Mutating a minibinder against an InsJ-like helix-turn-helix protein

Let us begin with the surface our binder covered: a largely helical patch where leucine, isoleucine, phenylalanine and methionine side chains lay among lysines and acidic residues. It belonged to the insertion element IS150 protein InsJ-like helix-turn-helix domain-containing protein of Helcococcus kunzii.

Here is the target, possibly one domain of that protein: MPKYSLDFKIKVVKEYLDGKSGGRELVSKKFNIPNSTLENWINWFNIEGIEGLMKKHSNDKYSGEFKLSVIKYRQINNLSYRETAEHFNIRNASMVASWTKKYEEESMVNRCN

And here is the starting minibinder, 65 residues long: PPLSPSSLEEFRAIAAAAGERLERYVRRLRRRSGGRPFSRKTRRKIQVAQLDFLDEVLEAYEELQ

Backbone model:
């Protein structure tokens, strides 16, 4: 059985986005879930909406799948690296910039044969 | 309790329709921004729309249980 029901995840994400219960740490404490678990739910909800809460994603904090999703989110929403890092609670914008530059280099190589 | 397979299918359809409405709203806001990053005020509007979306989806889940 899944450890957390979908309706519970929706309730927790809603509580966090509302902001009335405080930040990520206070919300995770209130609902008795690990901070990293809440972080995963919020990040994948921001990328995929409800499907992000239904799918099983890697618990690695910066998986390749997660990095690619962050890069695409920035492009689609026309955000700065800093705005992107703030949105995903990534320690600093230089990480997002590094991931993006590496992705762009790999894309250029693939297109050039 | 988890939804039955048929109720889950209906839930996904409802959630998808609500998500499409939210996406259309955000696209409209992006056109109005003319390619500029969203302002704080616009990000707040999107946050409110996301909360409304989550309310709708949660109500649908509870109705289908």
């Amino acid at each position: 059985m899944p450890k957390y029901s979908l309706d519970f995840k929706i309730k927790v994400v809603k509580e966090y986005l509302d902001g009335k219960s405080g930040g990520r740490e206070l919300v995770s404490k209130k609902f008795n879930i690990p901070n990293s678990t809440l972080e995963n739910w919020i990040n994948w909800f921001n990328i995929e909406g409800i499907e992000g809460l239904m799918k099983k994603h890697s618990n690695d904090k910066y998986s390749g799948e997660f990095k690619l999703s962050v890069i695409k989110y920035r492009q689609i929403n026309n955000l700065s690296y800093r705005e992107t890092a703030e949105h995903f609670n990534i320690r600093n914008a230089s990480m997002v910039a590094s991931w993006t530059k590496k992705y762009e280099e790999e894309s250029m190589v693939n297109r050039c044969n | 309790p988890p939804l039955s397979p048929s109720s889950l299918e209906e839930f996904r359809a409802i959630a998808a329709a609500a998500g499409e409405r939210l996406e259309r709203y955000v696209r409209r806001l992006r056109r109005r921004s003319g390619g500029r990053p969203f302002s704080r005020k616009t990000r707040r509007k999107i946050q409110v729309a996301q909360l409304d979306f989550l309310d709708e989806v949660l109500e649908a889940y509870e109705e289908l249980q």

Every structure and every effect on binding was computed, not measured.

At the outset, the binder's first helix laid Phe11 against the target's Leu6 and Ile50, and Leu8 and Arg12 against its Met54, with Arg12 also forming a salt bridge to target Glu51. The second helix supplied a hydrophobic stripe of Leu51, Phe53, Leu54, Val57, Leu58 and Tyr61. Alongside it, binder Gln47 hydrogen-bonded to the backbone of target Leu17, and binder Asp55 paired with target Lys14. Each mutant was made from, and compared with, the best design so far, which I will call the incumbent.

1. With E62A, the prediction was that the binder might well bind the target more avidly. Glu62, on the second helix, had only grazed target Lys11, and alanine made no lasting contact. The glutamate was apparently dispensable, but the contacts did not explain why removing it helped. This mutant became the incumbent.

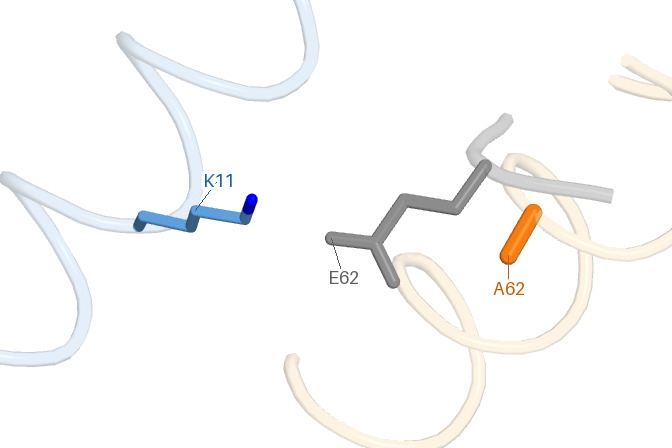
E62A near target Lys11, with the old side chain in gray, the new one in orange and the target in blue. In every panel, a dashed line is a polar contact in that particular model; the text counts only contacts that most of the models share.

2. After L58F, predicted binding of the target deteriorated sharply. Leu58, on the second helix, had rested against the target's Asp7, Ile10 and Lys11, and phenylalanine lost Lys11. Elsewhere, binder Gln47 gave up a hydrogen bond to the backbone of target Asp18 and binder Asp55 stopped packing against target Lys14, although binder Arg12 gained packing with target Glu51. The rigid ring probably fitted badly enough to disturb the helix along its length. Leucine stayed.

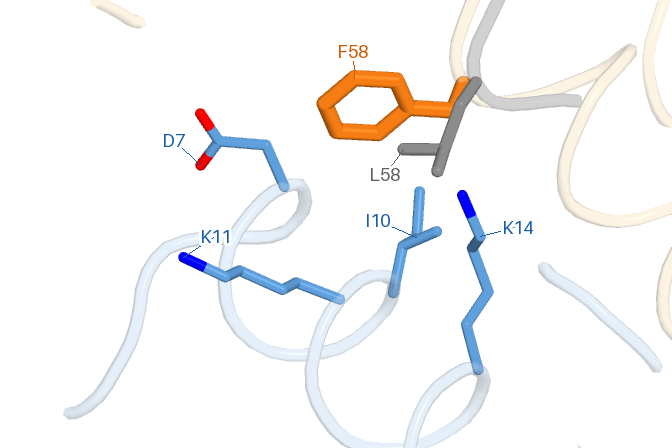
L58F with target Asp7, Ile10, Lys11 and Lys14.

3. Per the model, A15T probably impaired recognition of the target. Alanine and threonine both met target Ile50 from the first helix, so no lost contact accounted for the result. Perhaps the space was snug, or threonine's branching suited the helix less well. The mutation was dropped.

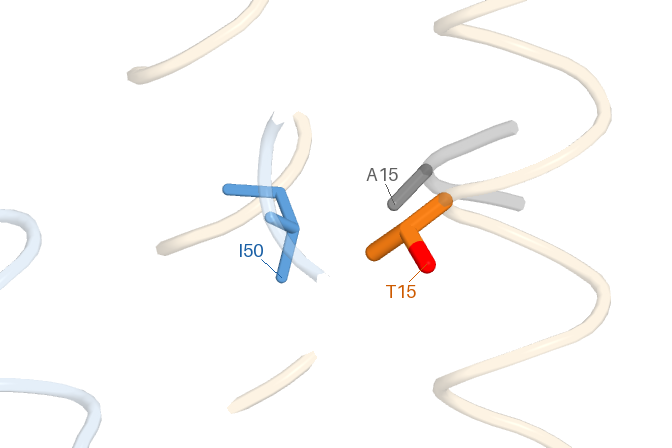
A15T beside target Ile50.

4. The F38Y mutant showed essentially unchanged binding in the prediction. Phe38, in the binder's loop, had brushed target Glu86. Tyrosine settled against that residue and made a backbone hydrogen bond to it, while binder Gln50 drew up against target Leu17. So extra contacts did not necessarily bring an advantage, and the incumbent stood.

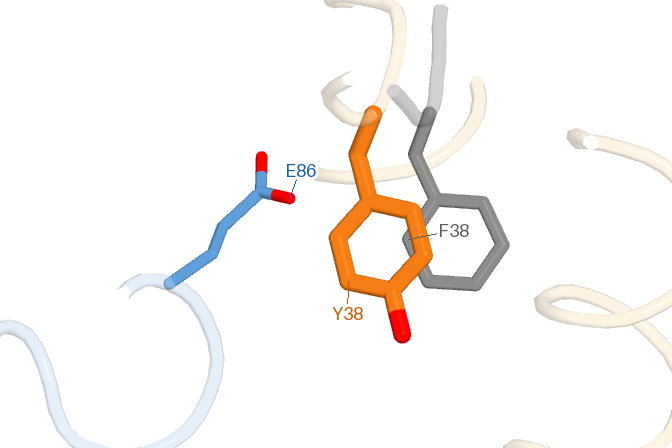
F38Y beside target Glu86.

5. With D55A, the binder was expected to bind far less avidly. Asp55, on the second helix, had lain against target Lys14 and formed a salt bridge with it. Alanine merely skimmed target Ile10, and the binder sat in a different pose. I infer that the charge pair helped to position the helix. Aspartate was kept.

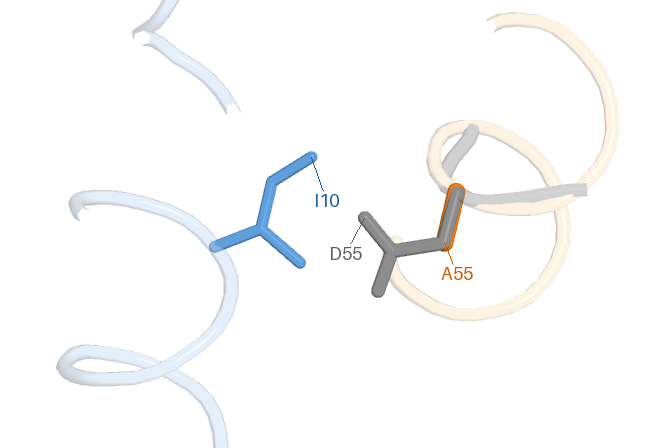
D55A with target Ile10, the old binder laid onto the new pose.

6. Modelled binding after L54Q deteriorated greatly. Leu54 had occupied the middle of the second helix's binding face, touching the target's Ile10, Lys14 and Phe45. The mutant could not be placed reliably, so there were no new contacts to interpret. A polar amide would plausibly be costly to bury among those hydrophobic groups and the lysine's carbon chain. The mutant was discarded.

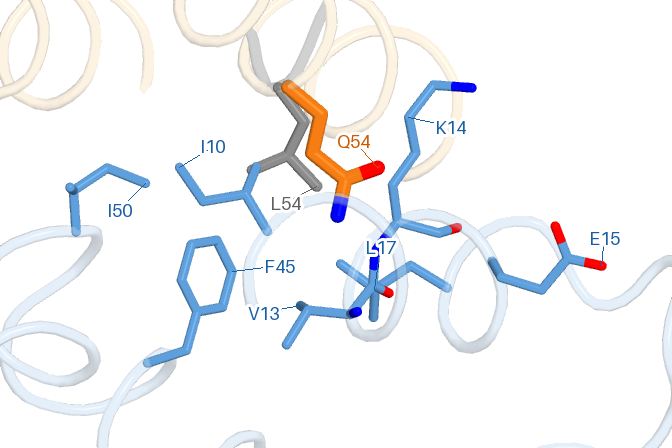
L54Q laid onto the earlier design's pose, among target residues including Ile10, Lys14 and Phe45.

7. According to the model, F11L probably weakened recognition of the target. From the first helix, Phe11 had spanned the target's Leu6 and Ile50. Leucine hardly reached Leu6, and binder Leu8 also came away from target Met54. Hydrophobicity alone seemed insufficient without the ring's reach, and phenylalanine remained.

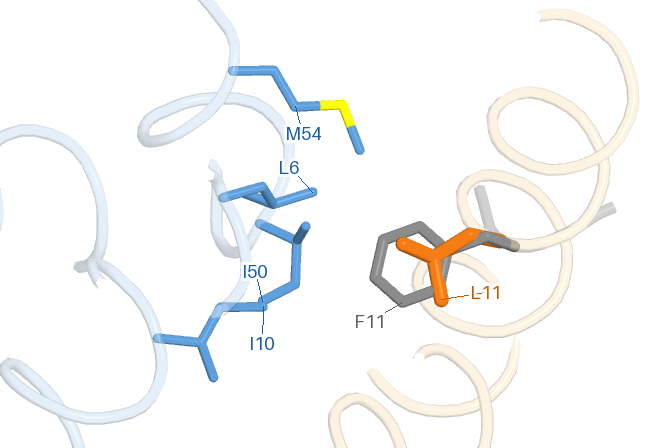
F11L with target Leu6, Ile10, Ile50 and Met54.

8. The R12V mutant showed much poorer predicted binding. Arg12 had linked the first helix to target Glu51 by a salt bridge while leaning on target Met54. Valine, short and uncharged, held on to neither, and the binder adopted another pose. That suggested a role for arginine's length and charge in securing this helix. The incumbent was retained.

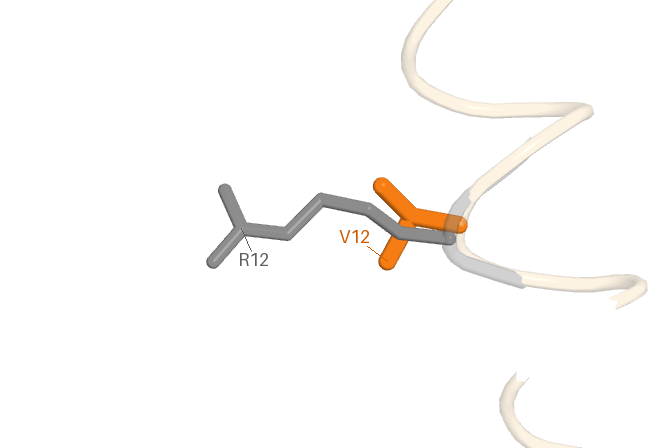
R12V, the old binder laid onto the new pose, with no target residue close enough to be drawn.

9. With D55Y, the model suggested, the binder might well hold the target far less avidly. The mutation removed the second helix's charged partner for target Lys14, and no dependable arrangement of the complex emerged. Since both small alanine and bulky tyrosine had fared badly, the missing carboxylate was the likeliest common cause. Asp55 stayed.

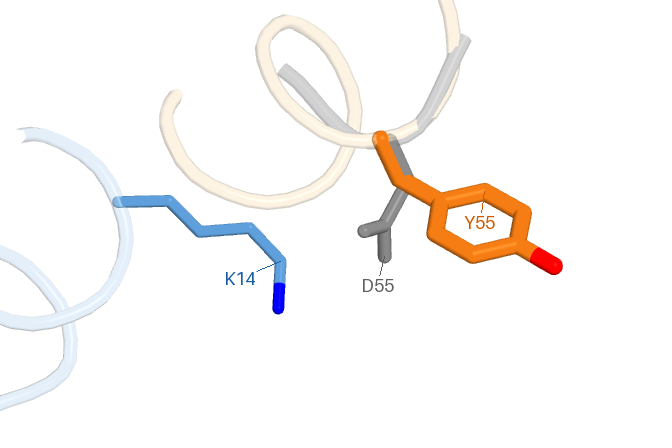
D55Y laid onto the earlier design's pose, beside target Lys14.

10. Computed binding of the target after Q50T improved. Gln50, on the second helix, had made only glancing contact with target Leu17, whereas threonine nestled against target Phe45. A compact, branched side chain bearing a methyl group presumably suited that aromatic surface better than a long, flexible amide. The new incumbent carried E62A/Q50T.

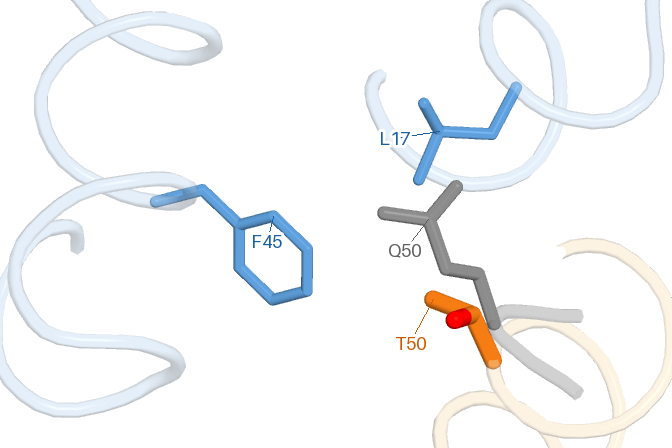
Q50T with target Leu17 and Phe45.

11. Per the model, L51F probably impaired recognition severely. Leu51, on the second helix, had covered the target's Leu17 and Asp18. Phenylalanine kept only Asp18, and the binder shifted. The larger ring apparently could not reproduce the leucine-to-leucine fit, and it was not adopted.

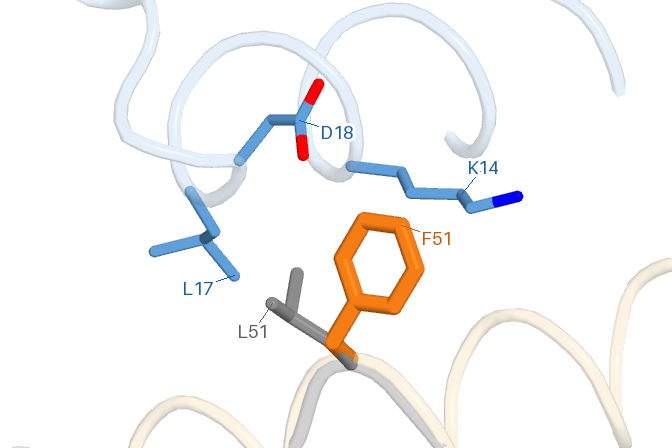
L51F with target Lys14, Leu17 and Asp18.

12. The E23Q mutant showed about the same predicted binding. Neither glutamate nor glutamine at this first-helix position touched the target consistently, which was probably why removing the charge mattered so little. The incumbent kept Glu23.

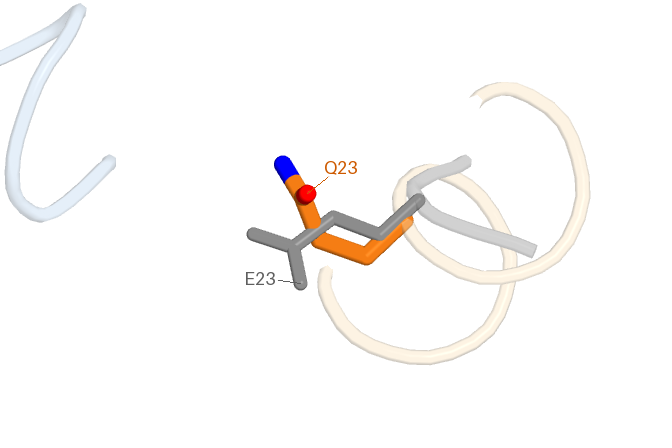
E23Q, with no target residue near enough to be drawn.

13. With T50V, the binder was expected to bind much as before. Valine, which has a methyl in place of threonine's hydroxyl, met target Phe45 from the second helix just as threonine had. This suggested that their shared shape mattered more than the hydroxyl. With nothing gained, Thr50 stayed.

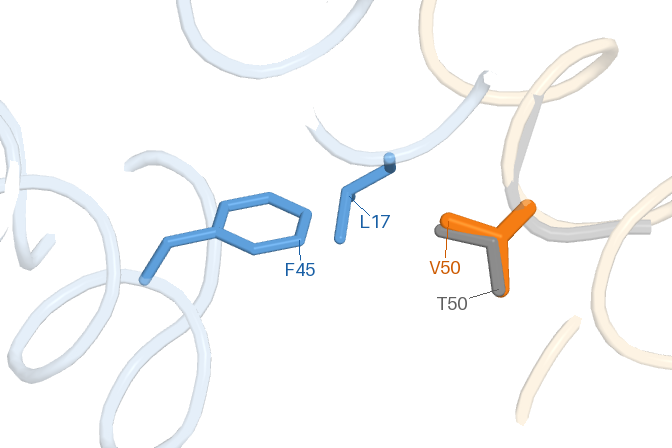
T50V with target Leu17 and Phe45.

14. Predicted binding after Y61E deteriorated steeply. Near the end of the second helix, Tyr61 had lain across the target's Leu6 and Asp7, and with glutamate the binder's placement became uncertain. Losing a broad ring and bringing a negative charge toward target Asp7 could both have contributed. Tyrosine was retained.

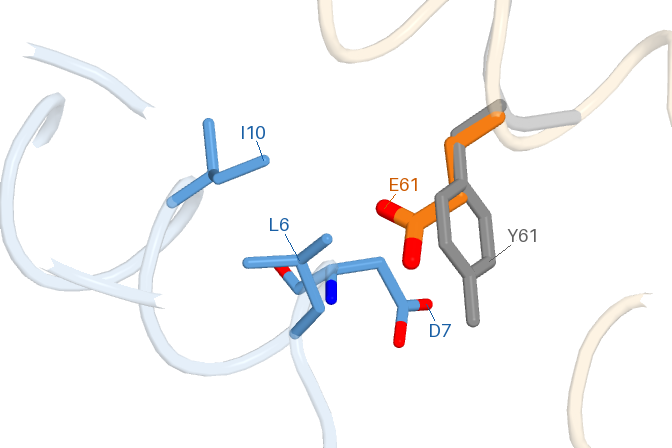
Y61E laid onto the earlier design's pose, with target Leu6, Asp7 and Ile10.

15. In the model, L54F probably did great harm to recognition of the target. In this incumbent, Leu54 had pressed against the target's Lys14 and Phe45. Phenylalanine reached those and also the target's Ile10, Val13 and Leu17. But the binder moved, and its Thr50, Leu51 and Asp55 lost their packing against the target's Phe45, Leu17 and Lys14, respectively. The ring seemed to act as a wedge, gaining contacts at its neighbours' expense. The mutant was set aside.

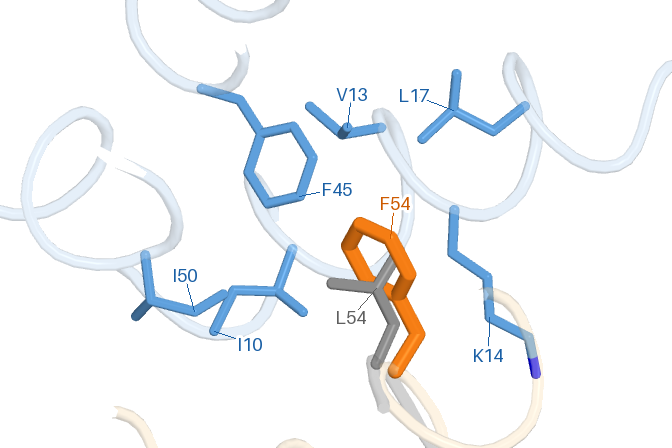
L54F among target Ile10, Val13, Lys14, Leu17, Phe45 and Ile50.

16. The F53S mutant showed poorer computed binding. Phe53, on the second helix, had rested on the target's Phe45 and Ile50, while serine made no sustained contact. The small polar side chain presumably left that hydrophobic patch less well covered. Phenylalanine stayed.

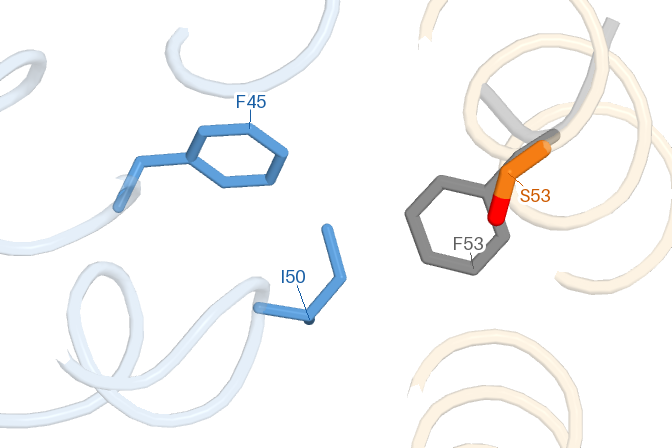
F53S with target Phe45 and Ile50.

17. With R12H, the binder was predicted to bind less avidly. Histidine still reached from the first helix to target Met54 and lay against target Glu51, but a hydrogen bond replaced the salt bridge. The setback was smaller than with valine, as one might expect if a mostly neutral polar ring did only part of arginine's job. Arg12 was kept.

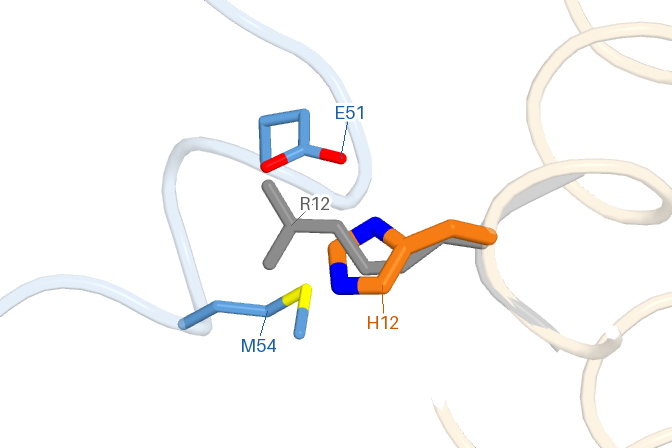
R12H with target Glu51 and Met54.

18. After L54Y, modelled binding deteriorated drastically. Where binder Leu54 had fitted against the target's Lys14 and Phe45, tyrosine gave no trustworthy pose. It combined bulk like phenylalanine's with a polar group, as glutamine had, so the three mutants together pointed to a site suited to a medium-sized, nonpolar side chain. Leucine remained.

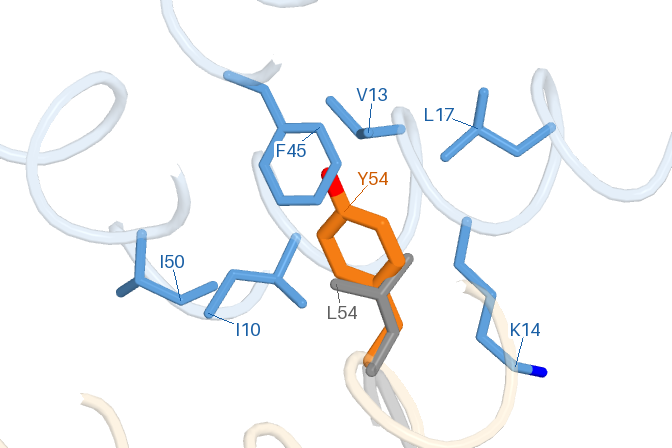
L54Y laid onto the earlier design's pose, among target residues including Ile10, Lys14 and Phe45.

The best design overall was therefore E62A/Q50T. It was predicted to bind far better than the starting design, and its interface was modelled with confidence.

Here is its sequence: PPLSPSSLEEFRAIAAAAGERLERYVRRLRRRSGGRPFSRKTRRKIQVATLDFLDEVLEAYAELQ

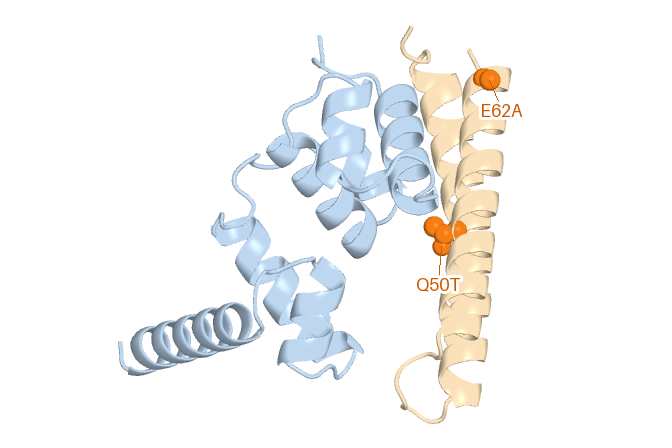
The whole final complex, with the target in pale blue, the binder in pale orange and the binder's changed side chains, Thr50 and Ala62, as orange spheres.

So what did this target want from a binder? The predictions favored a closely fitted hydrophobic stripe on the second helix: Leu51 against the target's Leu17 and Asp18, Leu54 against its Lys14 and Phe45, and Leu58 against its Asp7, Ile10 and Lys11. They favored aromatic rings at binder positions 11, 53 and 61, which between them covered the target's Leu6, Asp7, Phe45 and Ile50. Compact residues did best at binder position 50, where threonine or valine met target Phe45, and at position 15, where alanine met target Ile50. Two salt bridges appeared to set the pose, binder Arg12 with target Glu51 and binder Asp55 with target Lys14. At the binder's periphery, alanine was preferred to glutamate at 62, while the conservative changes at 23 and 38 made little difference.

The predictions argued against giving up either salt bridge, replacing the rings at binder positions 11, 53 and 61 with smaller or polar side chains, putting a polar group at 54, or forcing a ring into 51, 54 or 58, even when that ring touched more of the target.